The target is a co-chaperone DjlA N-terminal domain-containing protein from Chromatiaceae, possibly a single domain of it.

Target sequence: MLSHIRTFFDTYLSADAPSVQDPEQSARCAAAALLLEMAHMDDQVTESQQAAILTAVREHFGLTPEQAGELIECANEEREQATDYHQFTSLINAHFSPEQKVVLIEQLWRVAYANEELCKHEEYLARKVANLIHVPHGAFIAAKLRVIG

Starting nanobody, numbered sequentially along the chain: QVQLVESGGGSVQAGGSLRLSCAASGRPISKYTMAWFRQAPGKERENVAVILRTFGITYYAESVKGRFTISRDNAKNTVYLQMNSLKPEDTAVYYCAALERTGRGLGGGYRPIYWGQGTQVTVSS

Structure prediction before any mutation:
Amino acid sequence: MLSHIRTFFDTYLSADAPSVQDPEQSARCAAAALLLEMAHMDDQVTESQQAAILTAVREHFGLTPEQAGELIECANEEREQATDYHQFTSLINAHFSPEQKVVLIEQLWRVAYANEELCKHEEYLARKVANLIHVPHGAFIAAKLRVIG
Amino acid sequence: QVQLVESGGGSVQAGGSLRLSCAASGRPISKYTMAWFRQAPGKERENVAVILRTFGITYYAESVKGRFTISRDNAKNTVYLQMNSLKPEDTAVYYCAALERTGRGLGGGYRPIYWGQGTQVTVSS
Repeated sequence: MLSHIRTFFDTYLSADAPSVQDPEQSARCAAAALLLEMAHMDDQVTESQQAAILTAVREHFGLTPEQAGELIECANEEREQATDYHQFTSLINAHFSPEQKVVLIEQLWRVAYANEELCKHEEYLARKVANLIHVPHGAFIAAKLRVIG
Repeated sequence: QVQLVESGGGSVQAGGSLRLSCAASGRPISKYTMAWFRQAPGKERENVAVILRTFGITYYAESVKGRFTISRDNAKNTVYLQMNSLKPEDTAVYYCAALERTGRGLGGGYRPIYWGQGTQVTVSS
């Protein structure tokens, strides 16, 4: 805890802070960007959606709260600059296993359903991402059922 | 193009409390990750608290965790630092800062791009 907090602050105070650009971290940022996009489908991100996103990145990537915060900031910046989903789904296709892709689809459903309501825009996004990252239909439906029932 | 003005500093006995305010003008603070720094005489400026732009996630230096609380009020365009259980080692000039990311992608880090003038906090035993 103390060493992580000190490293976080040292990085943010240094003009020469190292850029940690490895392919797996870029793919994690891309996954987080898609989760944020799901939350923004309804104009405002609810507290339940915020919690679902933070849970998703912490649990599935094994991140500390500080690391999750950095990932979310990075992802939000990338989401705001993006013109389509391809820049994110291509990173996921390049670096995620089939199992990791199914987990991502499940997390998209958890964000979409975090306020216990599901709109057609959220369903469309989940289906579109699943198609772009090649998640089979059966796995997509199973992931939905694990979240929504 | 952002001006930051701190207030609320002063002298207080150990164990006391102060609330610092950082009023911003020019641009909404909702567009920035905001932070409080402090600098004691003869020491380097250190970050004590951060509030992220995204979701308002907060982080604290270990020396102040549990005693200090950063918050913001976007309607008043103001960031606060509530300082409780103050100790003589908290004596410093406290600065508000707006941060920007220094690189693209994960691990890019942040740097302060706008600073306030600072407000003195003195904690006597």

The structures and the effects of each change are computed predictions, not measurements.

## Mutant 1

p.Thr102Leu/p.Pro112Ala ranks about level with the starting design, which remains the running best. In CDR3, Thr102 has no stable contact, whereas leucine rests against target His4. Position 112 trades a faint contact with target Tyr12 for one with Ile5. The pose shifts and binder Leu52 and Tyr110 reach target Phe9, without net benefit.

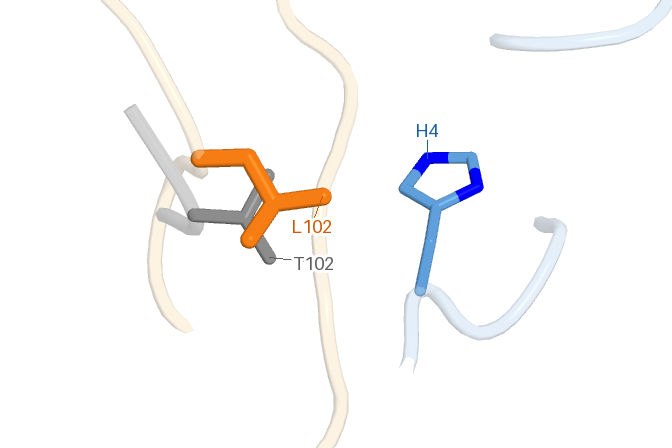
p.Thr102Leu near target His4, with the old side chain gray, the new one orange and target residues blue. Here and below, any dashes link polar atoms that lie close in one sampled model; the text counts only contacts that most of the models share.

## Mutant 2

p.Arg101Ala/p.Arg104Ala underperforms heavily in silico and is discarded. These CDR3 arginines form salt bridges with target Glu77 and Glu78, respectively, on an acidic helix. With alanines, no reliable binding pose emerges. Lost charge pairing is a likely cause, though the two contributions cannot be separated.

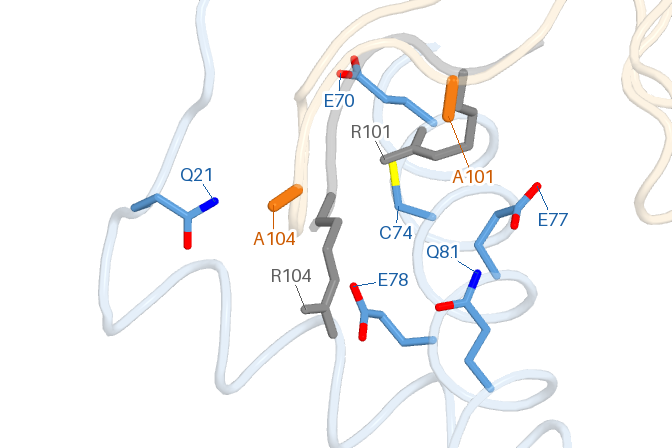
p.Arg101Ala/p.Arg104Ala with target Glu70, Glu77 and Glu78.

## Mutant 3

p.Tyr59Phe/p.Gly107Ser leaves the ranking essentially unchanged and is not kept. In CDR2, phenylalanine preserves the tyrosine's packing against target Phe8, Phe9 and Glu66, but lacks the hydroxyl that bonds to the Pro65 backbone. In CDR3, Gly107 makes a backbone hydrogen bond to target Glu70, while serine only grazes Ser19. Neither hydrogen bond appears essential.

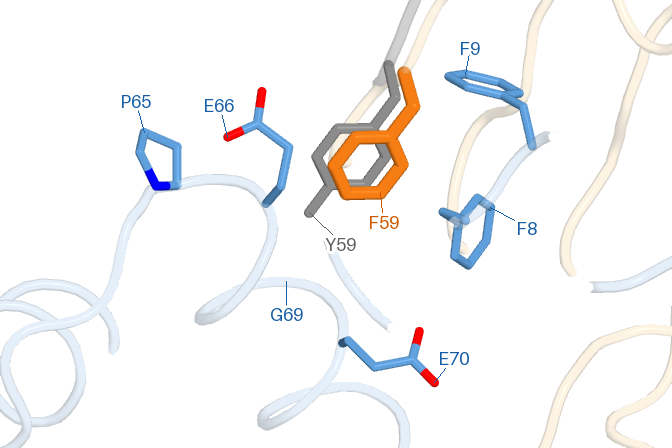
p.Tyr59Phe with target Phe8, Phe9, Pro65 and Glu66.

## Mutant 4

p.Tyr59Gln/p.Gly109Arg outperforms the starting design in silico and becomes the running best. Gln59 retains only the contact with target Glu66. In CDR3, Gly109 brushes target Thr11, Tyr12 and Glu70, whereas arginine brushes Ser14.

These sparse contacts do not explain the gain, which may come from adjustments nearby. Binder Arg53 adds a salt bridge to target Glu73, binder Ile57 meets target Gly69, and the binder Gly105 backbone bonds to target Glu78. Meanwhile, binder Thr33 and Leu52 lose target Glu73, and binder Leu106 loses target Glu70.

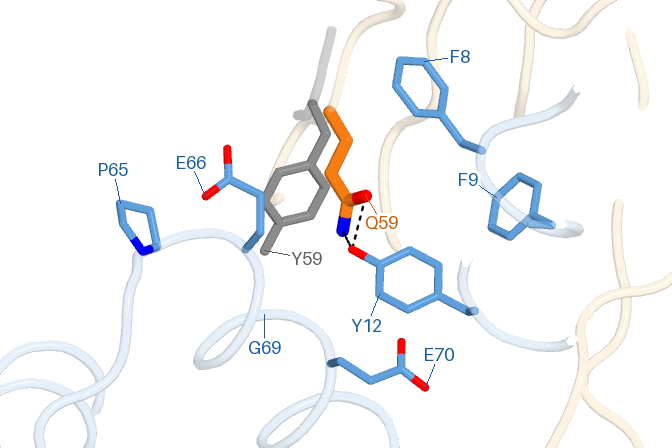
p.Tyr59Gln with target Phe8, Phe9, Pro65 and Glu66.

## Mutant 5

p.Arg53Tyr/p.Gly105Ala ranks far below the running best and is dropped. Arg53 in CDR2 pairs with target Glu73 and Glu80, and Gly105 in CDR3 bonds through its backbone to target Glu78. The mutant has no dependable pose. Tyrosine cannot supply the positive charge, and alanine may restrict a loop shape that glycine allows; either could be responsible.

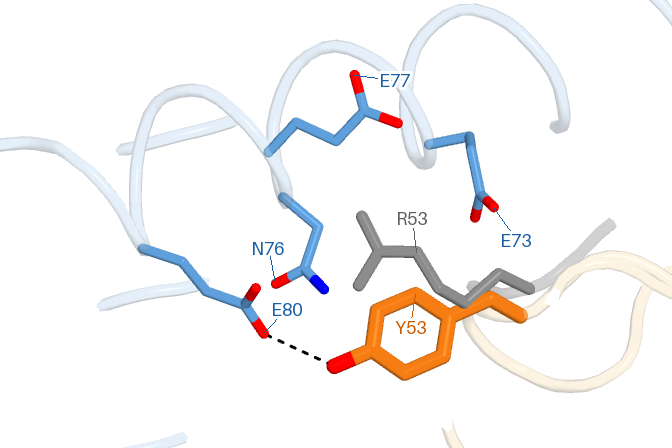
p.Arg53Tyr with target Glu73 and Glu80.

## Mutant 6

p.Ile57Met/p.Gln59Met is expected to reduce affinity, so the running best stands. Both CDR2 methionines touch more of the target: position 57 adds Leu54 and Ile72 to Gly69, and position 59 adds Phe8 and Phe9 to Glu66. However, the pose shifts, bringing binder Phe37 and Trp115 against target Ile5, and binder Tyr110 loses a hydrogen bond to target Glu70. The extra nonpolar contact may not repay that rearrangement.

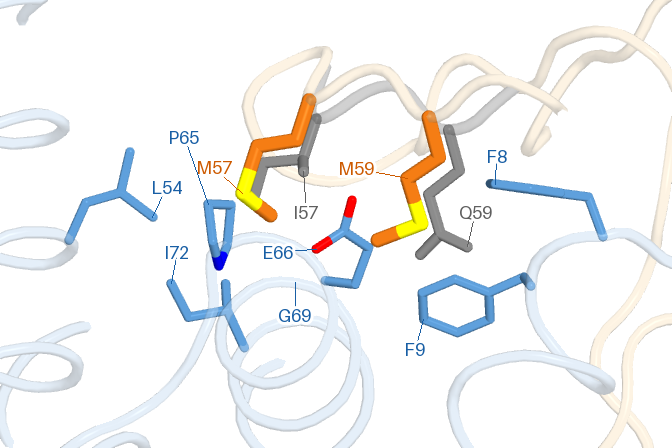
p.Ile57Met/p.Gln59Met with target Phe8, Phe9, Leu54, Glu66 and Ile72.

## Mutant 7

p.Arg109Glu/p.Tyr110Asn ranks lower and is set aside. Position 109 swaps a glancing contact with target Ser14 for one with Arg6. Its CDR3 neighbour Tyr110 lies against target Phe9 and bonds to Glu70, whereas asparagine only skims Leu2, Ile5 and Arg6. The pose moves, and binder Thr33 regains target Glu73. Losing the ring and adding negative charge near an acidic surface are both plausible costs.

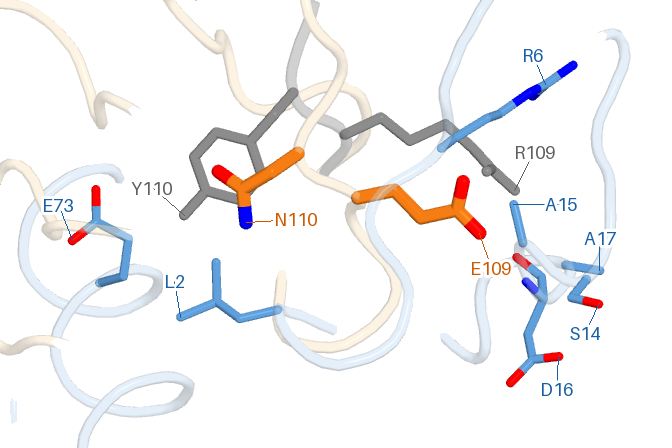
p.Arg109Glu/p.Tyr110Asn with target Leu2, Arg6 and Ser14.

## Mutant 8

p.Arg101Val/p.Arg104Tyr falls far behind in silico and is not kept. In the running best, Arg101 forms salt bridges with target Glu70 and Glu77 and lies against Cys74, while Arg104 engages target Glu78 and Gln81. The replacements yield no credible pose. Larger neutral side chains thus rescue nothing relative to alanine, suggesting that charge matters at one or both sites.

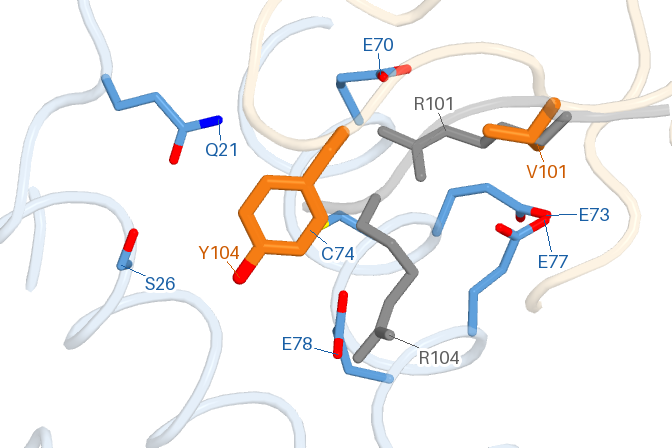
p.Arg101Val/p.Arg104Tyr laid onto the earlier design's pose, with target Glu70, Cys74, Glu77 and Glu78.

## Mutant 9

p.Ala35Leu/p.Leu99Val underperforms in silico and is discarded. Ala35 in CDR1 has no persistent contact, but leucine there reaches target Phe9. Position 99 in CDR3 moves from target Phe9 to Leu13. In the shifted pose, binder Thr33 bonds to target Glu73, but binder Ile57, Arg104 and Leu106 lose target Gly69, Glu78 and Gln25, respectively. Added bulk at 35 may displace the binder, although that change is not tested alone.

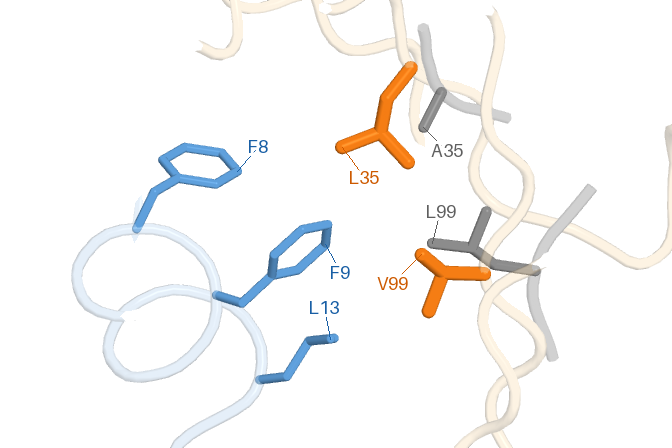
p.Ala35Leu/p.Leu99Val with target Phe8, Phe9 and Leu13.

## Mutant 10

p.Gly105Ala/p.Leu106Ile is expected to reduce affinity sharply and is dropped. Ala105 touches target Gln21 in place of the glycine's backbone bond to Glu78. Ile106 keeps the leucine's contacts with target Gln25 and Leu71 but misses Cys74. Binder Tyr110 also loses its bond to target Glu70, while binder Thr33 gains one to target Glu73. This stretch of CDR3 seems sensitive to even a methyl group added or moved.

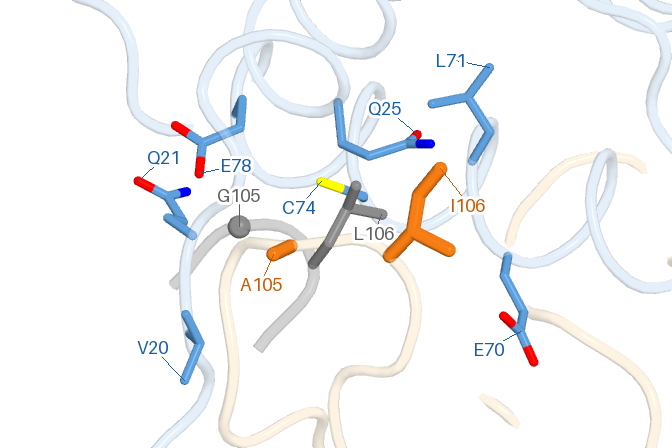
p.Gly105Ala/p.Leu106Ile with target Gln21, Gln25, Leu71, Cys74 and Glu78.

## Mutant 11

p.Leu52Asp/p.Phe55Met ranks much lower, leaving the running best in place. In CDR2, Leu52 lies against target Gly69, and Phe55 fills a largely hydrophobic pocket of target Leu36, Val45, Gln50, Ile53, Leu54 and Ile72. The mutant's placement is unresolved. Aspartate may be repelled by the acidic helix, and flexible methionine may fill the pocket less well than a ring.

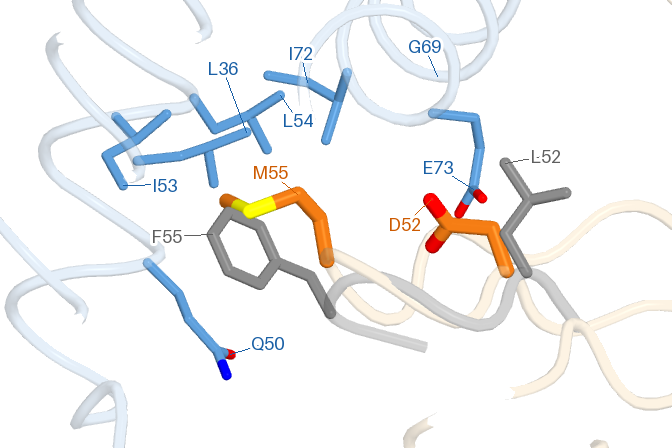
p.Leu52Asp/p.Phe55Met with target Leu36, Ile53, Leu54, Gly69 and Ile72.

## Mutant 12

p.Arg53Ala/p.Gly108Met underperforms by a wide margin in silico and is not kept. Alanine cannot make the arginine's salt bridges to target Glu73 and Glu80. Gly108 in CDR3 has no lasting contact, though methionine could disturb the loop. No trustworthy pose results, as with the earlier replacement of Arg53.

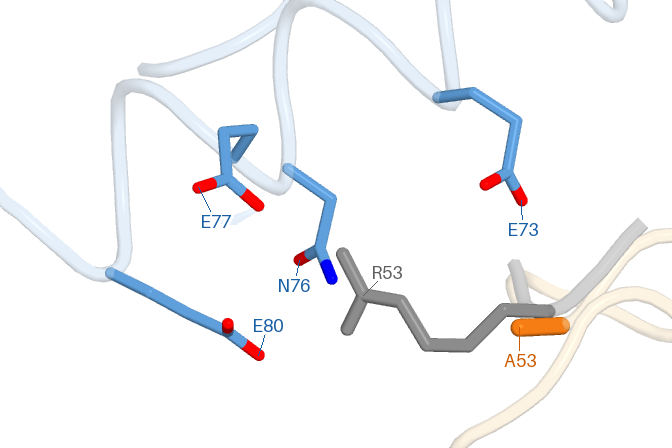
p.Arg53Ala with target Glu73 and Glu80.

## Mutant 13

p.Leu99Val/p.Gly107Leu is expected to enhance affinity and becomes the running best. Val99 gives up the leucine's packing on target Phe9 and only grazes Phe8. Gly107 has no consistent contact at this stage, but leucine lies against the target loop at Ser19, Val20 and Gln21. Binder Leu52 also regains target Glu73. Covering that loop with a nonpolar side chain plausibly helps, but neither change is isolated. Val99, also present in mutant 9, is evidently acceptable in this combination.

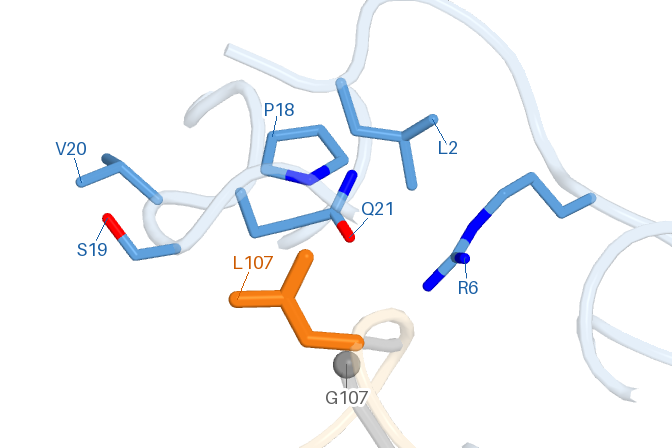
p.Gly107Leu with target Ser19, Val20 and Gln21.

## Mutant 14

p.Gln59His/p.Leu106His ranks far lower and is discarded. In the running best, Gln59 now bonds to the target Phe8 backbone and contacts Phe8, Phe9 and Glu66. Leu106 nestles among target Ile5, Gln21, Gln25, Leu71 and Cys74. The histidines give no convincing pose. Since position 59 accepted rings earlier, a polar ring in the leucine's site is the likelier problem.

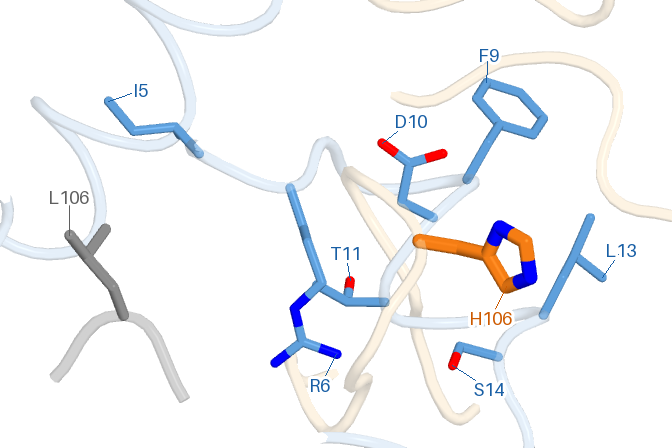
p.Leu106His laid onto the earlier design's pose, with target Ile5, Arg6 and Phe9.

## Mutant 15

p.Ile57Arg/p.Leu107Gly is expected to weaken binding greatly and is dropped. Ile57 sits against target Gly69, and Leu107 covers target Ser19, Val20 and Gln21; the mutant cannot be placed with confidence. Earlier designs hold a pose with Gly107, so suspicion falls on the long, charged arginine in a close-packed spot, though both changes may contribute.

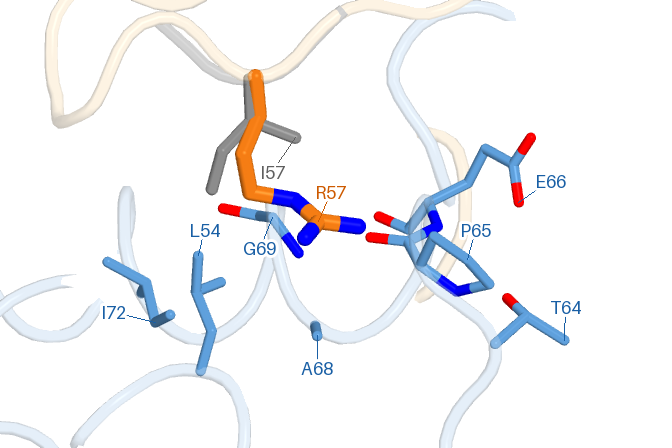
p.Ile57Arg laid onto the earlier design's pose, with target Leu54, Glu66, Gly69 and Ile72.

## Mutant 16

p.Arg53Ser/p.Arg109Tyr underperforms severely in silico and is not kept. Ser53 makes a hydrogen bond to target Glu73 in place of salt bridges to Glu73 and Glu80. Arg109 bonds to the target Ser14 backbone in the running best, whereas tyrosine rests on Ala17 and Pro18. Binder Thr54 also loses its hydrogen bond to target Asn76. A neutral hydrogen bond seems a poor substitute for charge at 53, although position 109 may share the blame.

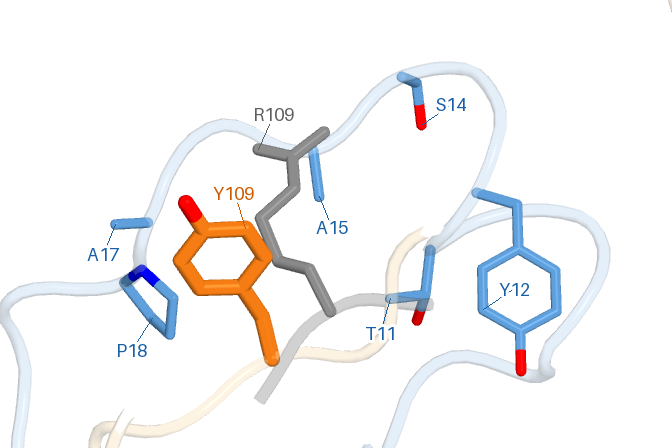
p.Arg109Tyr with target Ser14, Ala17 and Pro18.

## The resulting design

The overall best is mutant 13, carrying p.Tyr59Gln/p.Leu99Val/p.Gly107Leu/p.Gly109Arg. It ranks far above the starting design, and its predicted interface is moderately confident.

Final sequence: QVQLVESGGGSVQAGGSLRLSCAASGRPISKYTMAWFRQAPGKERENVAVILRTFGITQYAESVKGRFTISRDNAKNTVYLQMNSLKPEDTAVYYCAAVERTGRGLLGRYRPIYWGQGTQVTVSS

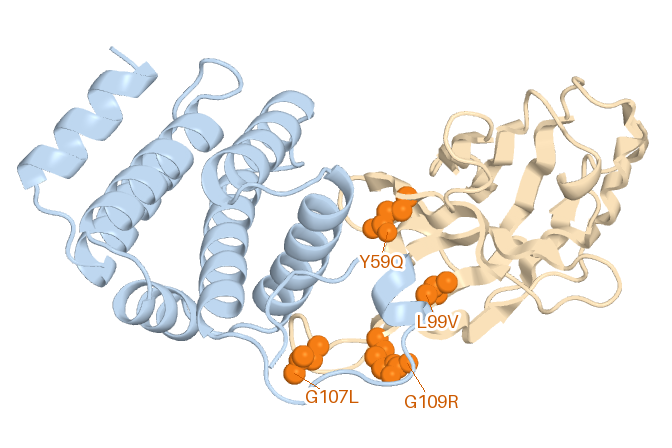
The final complex, with the target pale blue, the binder pale orange and side chains that differ from the start as orange spheres.

## What the predictions favor

The predictions favor positive charge facing the target's acidic helix: binder Arg53 against target Glu73 and Glu80, and binder Arg101 against target Glu70 and Glu77. Every mutant lacking either ranks far lower, though each carries a second change. Binder Arg104 is only replaced together with Arg101 and is not among the final contacts, so its role is less certain.

They also favor fitted nonpolar side chains: binder Phe55 in the pocket around target Leu36 and Ile72, binder Leu52 and Ile57 over target Gly69, binder Leu106 beside target Leu71 and Cys74, and binder Leu107 on the target loop around Val20. Hydrogen bonds complete the modelled interface, joining binder Thr54 to target Glu73 and Asn76, binder Gly105 to target Glu78, binder Tyr110 to target Glu70, and binder Gln59 and Arg109 to the target backbone at Phe8 and Ser14.

On this paired evidence, the predictions argue against neutralizing binder positions 53 and 101, adding acidic residues, giving position 105 a side chain, placing charged or polar groups at 52, 57 or 106, and adding bulk that gains contacts while displacing the pose.